# Mutational analysis of an antibody Fv designed against a LysR-family helix-turn-helix protein

The target, a LysR-family regulatory helix-turn-helix protein from Pseudomonadota (possibly a single domain of it), has the sequence: MGLDDALIFTRVVEQHSFTSAAVTLGMQKSTVSRRIAQLEERLGVRLLNRTTRKLRLTEVGQAYYERCRQIM

The starting Fv is: VH: EVQLVQSGAEVKKPGSSVKVSCKASGGSFSLYELSWVRQAPGQGLEWMGAIDPGSGDTNYAQKFQGRVTITADESTSTAYMELSSLRSEDTAVYYCARLQDFIIPLGYWGQGTLVTVSS VL: NFMLTQPHSVSESPGKTVTISCTRSSGSIDDEMVQWYQQRPGSAPTTVIYEDSNRPSGVPDRFSGSIDSSSNSASLTISGLKTEDEADYYCQSLDTSVGYVIFGGGTKLTVL

Folding the sequences together gives this model.
């Protein structure tokens, strides 16, 4: 996992939107989504709830986000 | 390969309940959100609700709140949908559908379970 | 929450191109990703497009998806129509304000 993945995830969480984060990062929203899904696959956990609520953190996602913020 | 296999067709009377099962194979059951979707004869797809099997958290469409209960059993990799106080308009094919590759919300579908509610 | 509106039916001849629209009633079509499902008679739906424009493995490249922000809509385009494409097609998005999966009403494609 590179620093870029942590940045992408952090932006999505803070802006509550794949679209807004994509604009800020200069990326397509589908690329943002795919990078986070690939991160989730590598970690073996789901970080975001995409289908049941507002773009929200899972419990693991909240812990991961807090760690990402401390590093940055 | 992920497969979702559902329980068999049911015939029910008005006022009763039905519980449909959906057994998942081929992977980490607890990681993937699972939804229930129904389709009345000749009509479109209607989302009923979903469960996060890892946390047990559920979310139900407003229309079904109070009548539907979705549960999951990690030890058998099986999800359940129970619909109570059945009416004739609940006659439909009931599908389970699961998140695929963390990207495709309803990427895998069960074969469907016909529930017929008749007096 | 919002609705996704599709034409009830479309028809076209083999070898031709058809476009099925999916218009979002409130909020922006760009807010969430759009999926497209194909359902043949008697079968469960299958995904033909995910995340606006991507094809799952095994879906022919004659299926394409697009977004038009100005009309607040998504489109599924099927070129080189084959008789096997005759099916019902549903668009789908999320209403993350309430956590719901929203389907369009479905479109019956007839290949004449």

The site spans helical residues, including Lys29, Ser33 and Ala37, and a stretch of strand and loop from Arg46 to Arg56 that is rich in basic and polar side chains. Binder residues always carry a VH or VL label, and unlabelled residues belong to the target. Numbering is sequential along each chain and follows no antibody scheme. All structures and binding effects are computational predictions, not measurements.

Step 1. Mutating VH Glu33 to Gln reduces predicted binding relative to the starting design, which is the current lead. In CDR-H1, the glutamate lies against Thr51 and Thr52 and hydrogen-bonds to both. The variant cannot be placed reliably on the target, so its contacts are unknown. Because glutamine is nearly the same size, the result suggests that a charged acceptor suits these threonines better than a neutral amide.

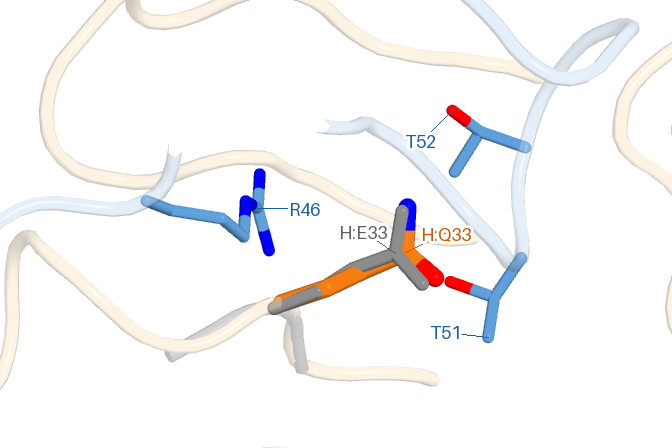
VH Glu33 to Gln is shown near target Arg46, Thr51 and Thr52, with the old side chain gray, the new one orange and target residues blue. The close-ups each come from a single predicted structure, whose polar contacts are dashed; the description keeps to bonds found in a majority of the models.

Step 2. The pair VH Glu33 to Tyr and VH Phe102 to Trp is predicted to underperform the current lead. It removes the carboxylate facing the threonines and enlarges a CDR-H3 ring that rests on Ala37, Glu40, Glu41 and Arg46. No dependable pose emerges, and either mutation could be responsible.

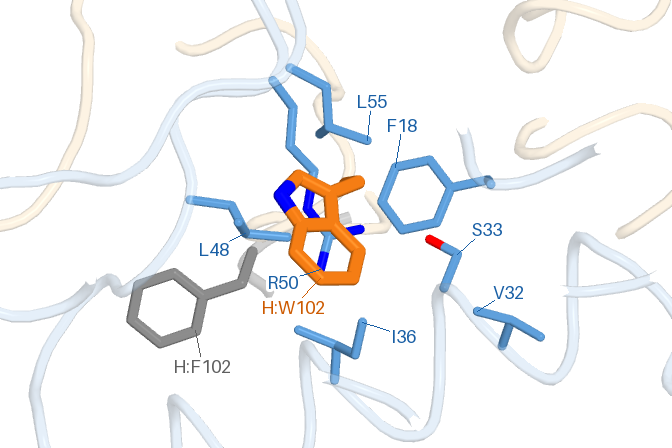
VH Phe102 to Trp is overlaid on the earlier pose near target Phe18, Ile36, Leu48 and Arg50.

Step 3. With VH Leu99 to Asp, computed recognition of the target is poorer than in the current lead. This CDR-H3 leucine has no stable target contact, and the variant's placement is uncertain, so contacts do not explain the loss. One possibility is that the short, charged side chain gives up water without finding a partner.

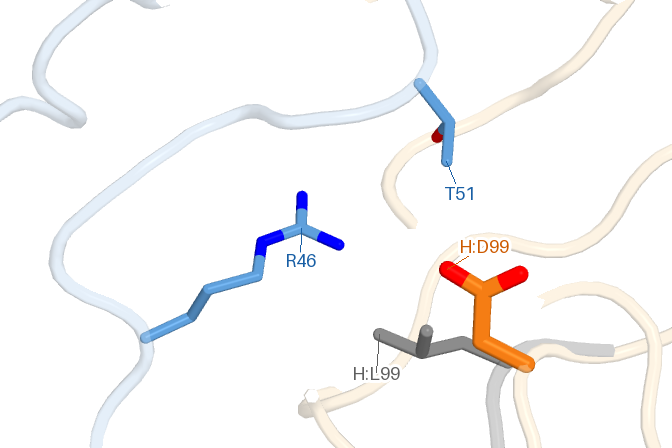
VH Leu99 to Asp is overlaid on the earlier pose near target Arg46 and Thr51.

Step 4. Versus the current lead, the combination of VH Asp101 to Thr, VL Asp52 to Gln and VL Val98 to Ser is predicted to bind worse. In the lead, VH Asp101 sits near the like-charged Glu41, VL Asp52 in CDR-L2 forms a salt bridge with Lys29, and VL Val98 in CDR-L3 grazes Thr52. Losing the bridge may outweigh any relief of repulsion, although there is no trustworthy pose to check.

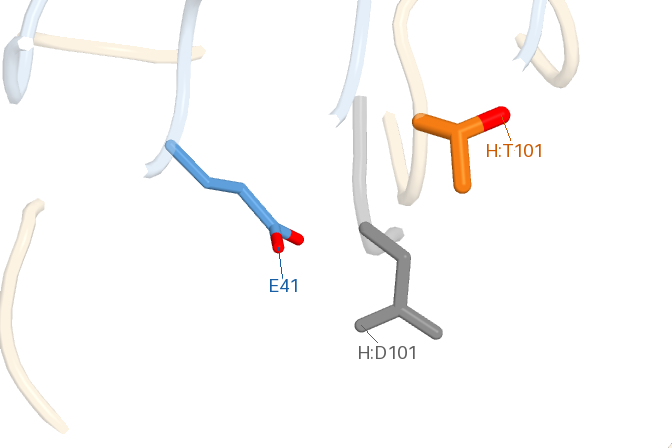
VH Asp101 to Thr is overlaid on the earlier pose beside target Glu41.

Step 5. Against the target, the VL Glu51 to Lys variant is predicted to perform worse than the current lead. The CDR-L2 glutamate hydrogen-bonds to Ser33, while the lysine's position is unresolved. Lysine cannot accept that bond, and its positive charge is probably unwelcome near Arg34 and Arg50.

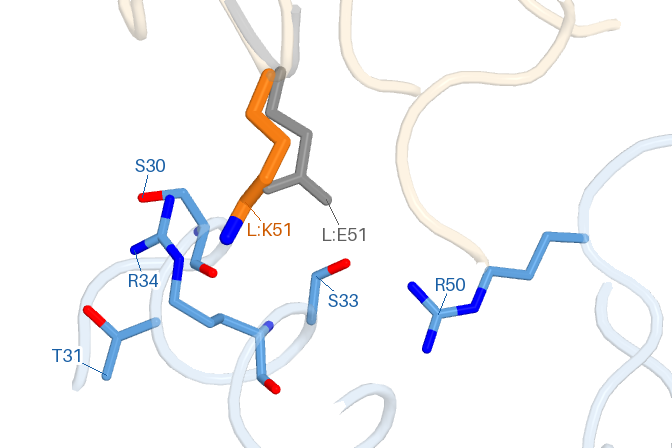
VL Glu51 to Lys is overlaid on the earlier pose near target Ser30, Ser33, Arg34 and Arg50.

Step 6. Combining VH Phe102 to Tyr with VL Glu51 to Tyr reduces modelled binding relative to the current lead. One mutation adds a hydroxyl to the ring lying on Ala37 and Glu40, and the other replaces the acidic partner of Ser33 with a bulky aromatic. The complex is too uncertain to show new contacts, and the two effects cannot be separated.

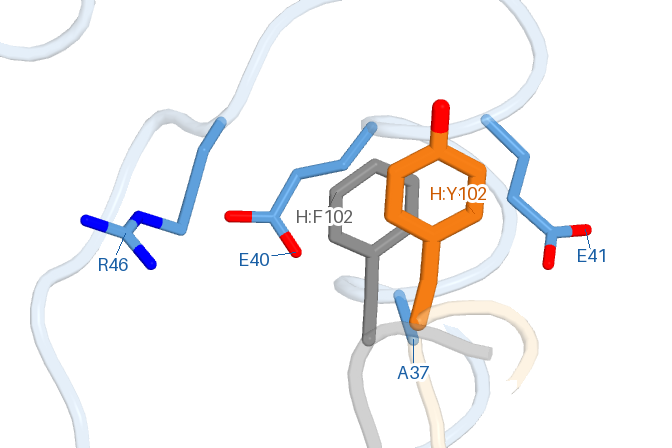
VH Phe102 to Tyr is overlaid on the earlier pose near target Ala37, Glu40, Glu41 and Arg46.

Step 7. The set VH Leu31 to Asp, VH Ser55 to Asp and VH Leu99 to Gln is predicted to outperform the current lead, and all three mutations carry forward. VH Asp31 exchanges glancing contact with Gly44, Val45 and Arg46 for a light touch on Asn49. The other two positions previously had no stable partner. Now VH Asp55 in CDR-H2 forms a salt bridge with Arg56, and VH Gln99 hydrogen-bonds to Asn49 and the Arg50 backbone.

The pose also shifts. VH Asp52 moves its salt bridge from Arg46 to Arg56, VH Asp57 pairs with Arg53, VH Asp101 gains a backbone hydrogen bond to Arg46, and VH Phe102 leaves Ala37 and Glu40. A better polar match to the basic stretch plausibly explains the gain, which belongs to the set as a whole.

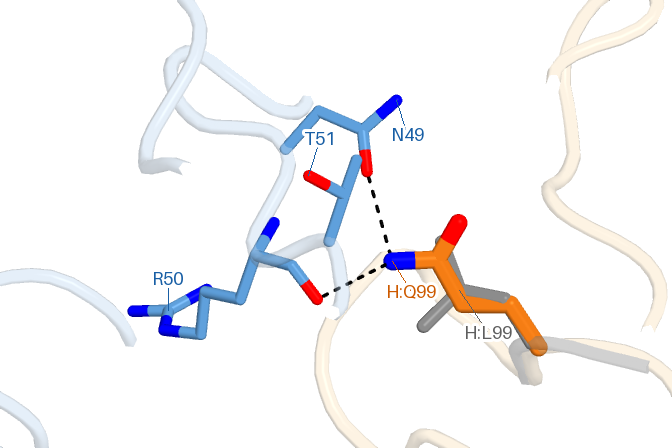
VH Leu99 to Gln is shown in superposition near target Asn49, Arg50 and Thr51.

Step 8. With VH Asp57 to Gln, VH Asn59 to Gln and VH Phe102 to Glu, predicted recognition is poorer than in the current lead. Both original CDR-H2 residues lie against Arg53, the aspartate forming a salt bridge. The phenylalanine contacts Arg46, Leu48, Asn49 and Thr58, and its backbone bonds to that of Arg50. The variant has no reliable pose, but the loss of the ion pair and of the aromatic surface could each contribute.

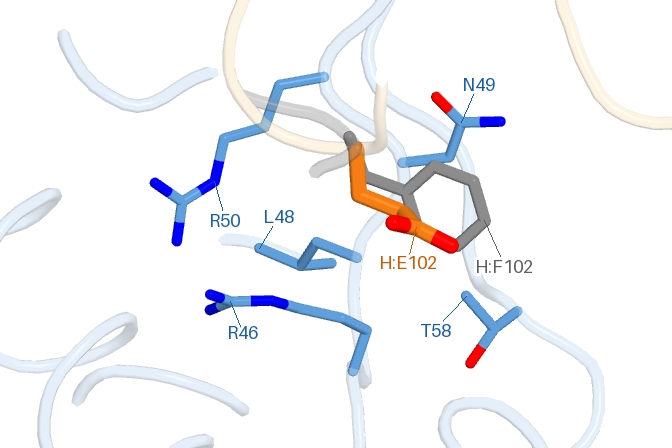
VH Phe102 to Glu is shown with target Arg46, Leu48, Asn49, Arg50 and Thr58.

Step 9. Versus the current lead, VH Gln99 to Leu with VH Phe102 to His is expected to bind worse. The leucine still touches Asn49 and Arg50 but cannot make the glutamine's hydrogen bonds. The histidine keeps the backbone bond to Arg50 and adds a hydrogen bond to Asn49, yet loses contact with Leu48. VH Asp101 also loses its bond to Arg46. The new polar contact apparently does not compensate for these losses.

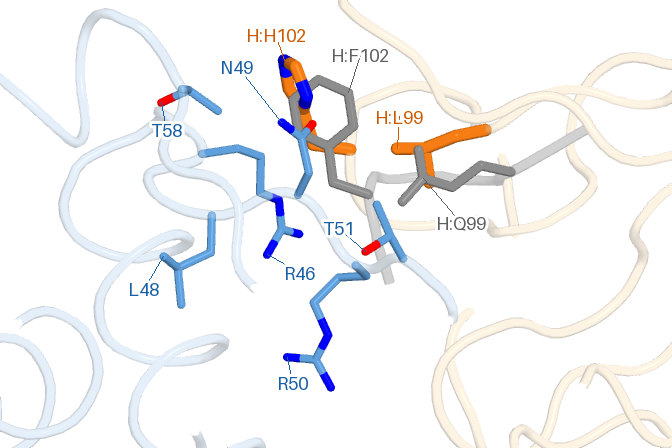
VH Gln99 to Leu and VH Phe102 to His are shown with target Arg46, Leu48, Asn49 and Arg50.

Step 10. The set VH Ala50 to Glu, VH Phe102 to Leu and VH Ile103 to Thr underperforms the current lead by a wide predicted margin. The CDR-H2 alanine only brushes Thr52, so a long, charged replacement may not fit. The CDR-H3 mutations shrink the side chains that lie against Leu48 and Arg50, respectively. Without a credible bound structure, the cause remains unassigned.

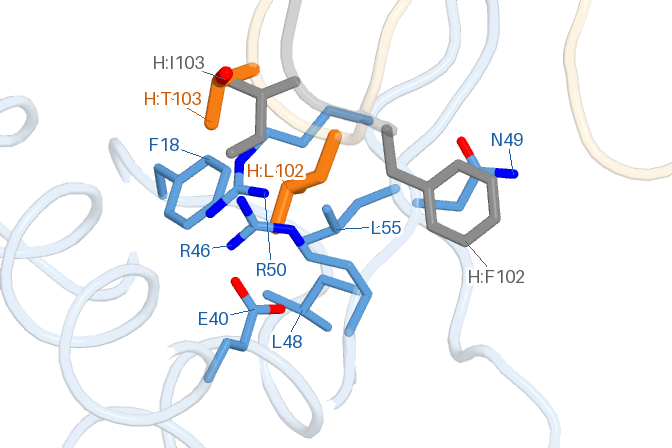
VH Phe102 to Leu and VH Ile103 to Thr are overlaid on the earlier pose near target Phe18, Arg46, Leu48 and Arg50.

Step 11. The variant carrying VH Asp57 to Asn and VH Phe102 to Leu is predicted to perform about on par with the current lead, which stays in place. The asparagine gives up the salt bridge and only skims Arg53. The leucine loses Leu48 and Thr58 but retains Arg46, Asn49 and the backbone bond to Arg50. Neither the bridge nor the ring seems essential in this pose, which points toward the other two mutations in step 10.

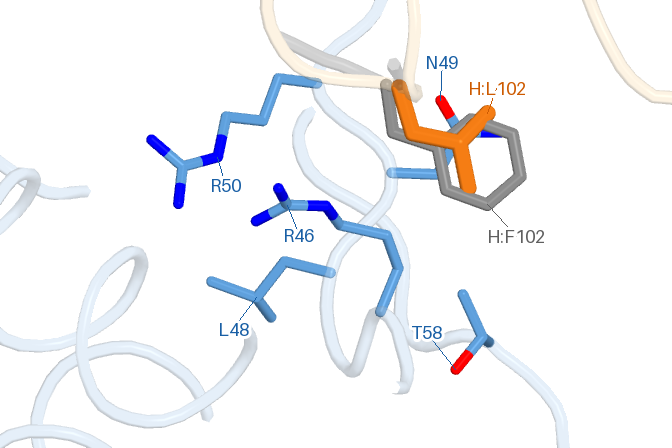
VH Phe102 to Leu is shown with target Arg46, Leu48, Asn49, Arg50 and Thr58.

Step 12. Together, VH Glu33 to His, VH Asn59 to Asp and VH Gln99 to Ser sharply reduce predicted binding relative to the current lead. The glutamate bonds to both the side chain and backbone of Thr52, the asparagine rests on Arg53, and the glutamine links Asn49 and Arg50. The replacements cannot be located with confidence. Disturbing several neighbouring contacts along one segment may explain the size of the loss.

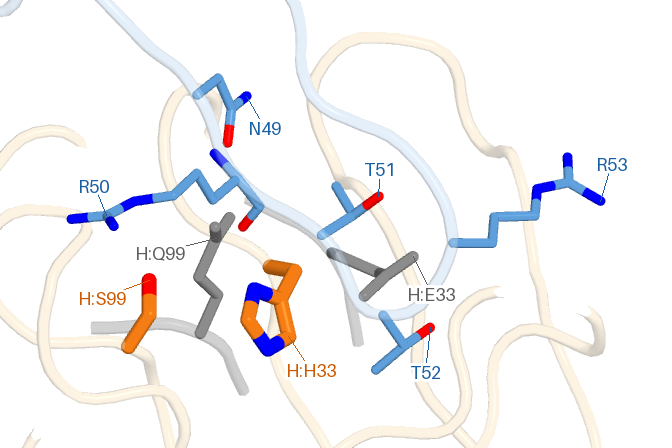
VH Glu33 to His and VH Gln99 to Ser are shown with target Asn49 through Arg53.

Step 13. With VH Gln99 to Asn, VL Asp31 to Ala and VL Asp52 to Pro, computed recognition is far poorer than in the current lead. The shorter amide may fail to reach Asn49 and Arg50. VL Asp31 in CDR-L1 makes a backbone hydrogen bond to Thr19, which alanine could in principle keep. Proline removes the charge paired with Lys29 and may distort CDR-L2. No settled pose distinguishes among these possibilities.

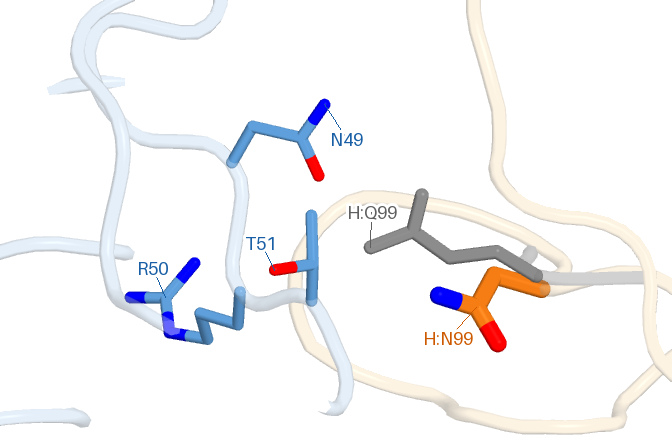
VH Gln99 to Asn is overlaid on the earlier pose near target Asn49, Arg50 and Thr51.

Step 14. Versus the current lead, VH Ile103 to Arg with VL Ile29 to Arg is predicted to bind far better, and both mutations carry forward. Whereas VH Ile103 lies on Arg50, VH Arg103 hydrogen-bonds to Ser33 and runs along Arg34 and Ala37, a role suited to a long side chain with a polar tip. VL Arg29 has no persistent target contact and loses the isoleucine's backbone bond to Lys29.

The pose shifts again. VH Tyr32 settles against Arg46, VH Asp55 gains a salt bridge to Lys54, and VH Asn59 hydrogen-bonds to Arg53. VH Phe102 loses its contact with Arg46 and its backbone-to-backbone bond with Arg50. The gain may reflect this broad rearrangement, and neither arginine is tested alone.

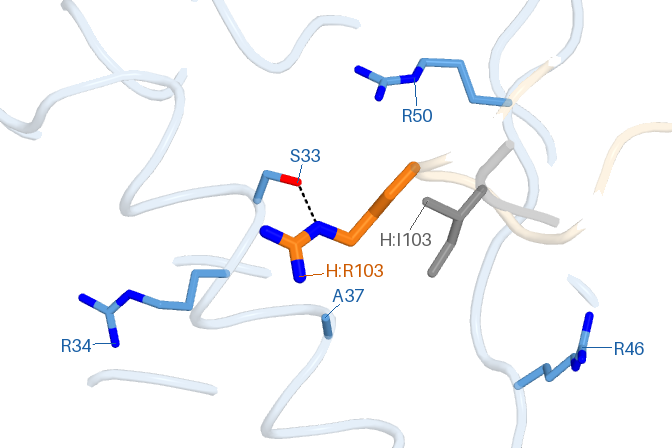
VH Ile103 to Arg is shown with target Ser33, Arg34, Ala37, Arg46 and Arg50.

Step 15. Against the target, the VH Asp101 to Asn variant is predicted to perform better than the current lead and replaces it. The aspartate makes only marginal contact with Arg46, and the asparagine equally marginal contact with Asn49. These contacts do not explain the improvement.

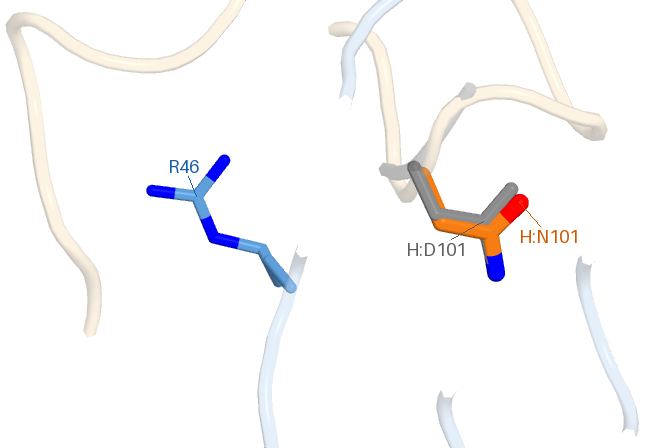
VH Asp101 to Asn is shown beside target Arg46.

Step 16. Mutating VH Asp55 to Glu does essentially nothing to predicted binding, and the current lead is retained. The longer acid keeps the salt bridges to Lys54 and Arg56, although VH Asp52 loses its bridge to Lys54 and VH Asp57 its bridge to Arg53. This acidic cluster appears to have some redundancy.

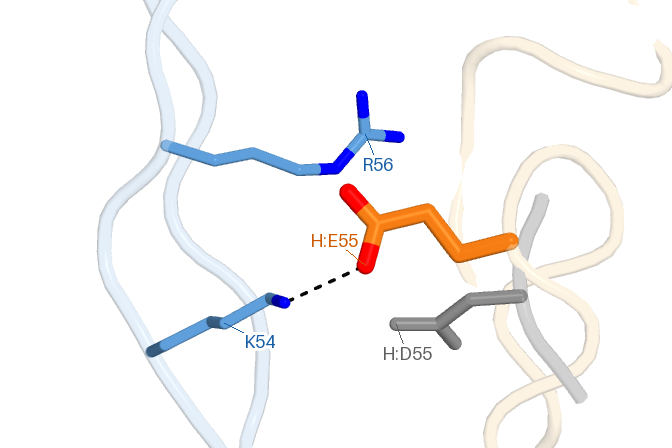
VH Asp55 to Glu is shown with target Lys54 and Arg56.

Step 17. The single mutation VH Phe102 to Met is predicted to fall far short of the current lead. In this pose the ring sits among Phe18, Ile36, Ala37, Glu40, Leu48 and Asn49. Methionine keeps the hydrophobic partners and a backbone hydrogen bond to Arg50 but loses Glu40 and Asn49. A slender, flexible side chain probably fills this space less well than a broad, rigid ring.

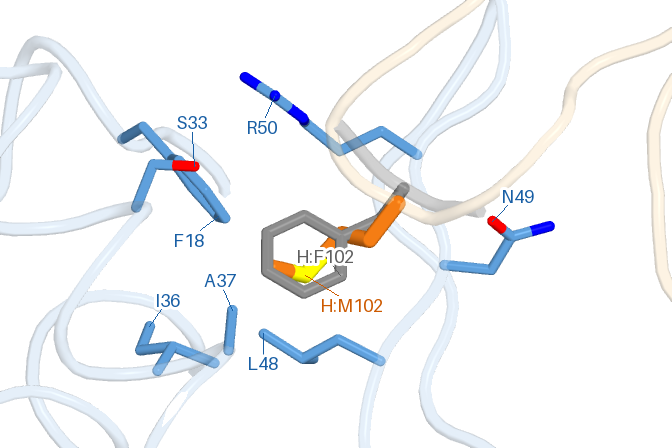
VH Phe102 to Met is shown with target Phe18, Ile36, Ala37, Leu48, Asn49 and Arg50.

The best design is the lead from step 15, which has a confidently modelled interface and is predicted to bind far better than the start. It carries VH Leu31 to Asp, VH Ser55 to Asp, VH Leu99 to Gln, VH Asp101 to Asn, VH Ile103 to Arg and VL Ile29 to Arg.

Its sequence is: VH: EVQLVQSGAEVKKPGSSVKVSCKASGGSFSDYELSWVRQAPGQGLEWMGAIDPGDGDTNYAQKFQGRVTITADESTSTAYMELSSLRSEDTAVYYCARQQNFRIPLGYWGQGTLVTVSS VL: NFMLTQPHSVSESPGKTVTISCTRSSGSRDDEMVQWYQQRPGSAPTTVIYEDSNRPSGVPDRFSGSIDSSSNSASLTISGLKTEDEADYYCQSLDTSVGYVIFGGGTKLTVL

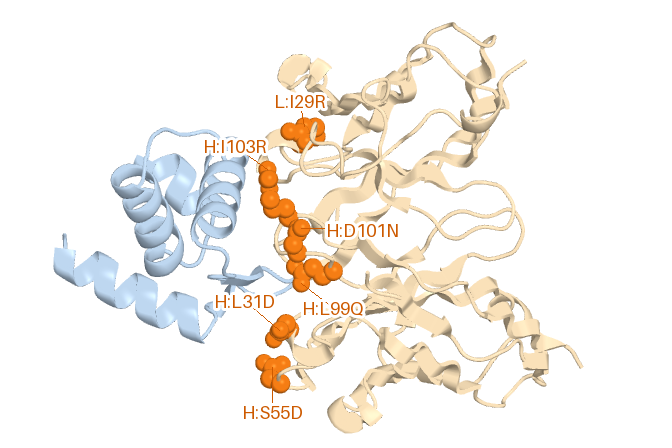
The final complex is shown with the target pale blue, the binder pale orange and the side chains that differ from the start as orange spheres.

For this target, the predictions favor an aromatic anchor surrounded by well-matched polar groups. VH Phe102 fills the patch formed by Phe18, Ile36, Ala37 and Leu48, while VH Arg103 extends along the helix to Ser33. VL Glu51 supplies an acid for Ser33 and Arg50. The segment from Asn49 to Thr52 is best served by the carboxylate of VH Glu33 and the long amide of VH Gln99, although the glutamine is only tested alongside other mutations. Acids at VH 52, 55 and 57 complement Arg53, Lys54 and Arg56 with some room for variation, and VH Asp31 and VH Tyr32 engage Arg46. At VH 101, asparagine is preferred to aspartate.

The predictions argue against neutralizing VH Glu33, reversing the charge of VL Glu51 or placing aspartate at VH 99. They also favor keeping phenylalanine at VH 102 once it occupies the hydrophobic patch: leucine is tolerated in an earlier pose, but methionine carries a large predicted cost in the final one.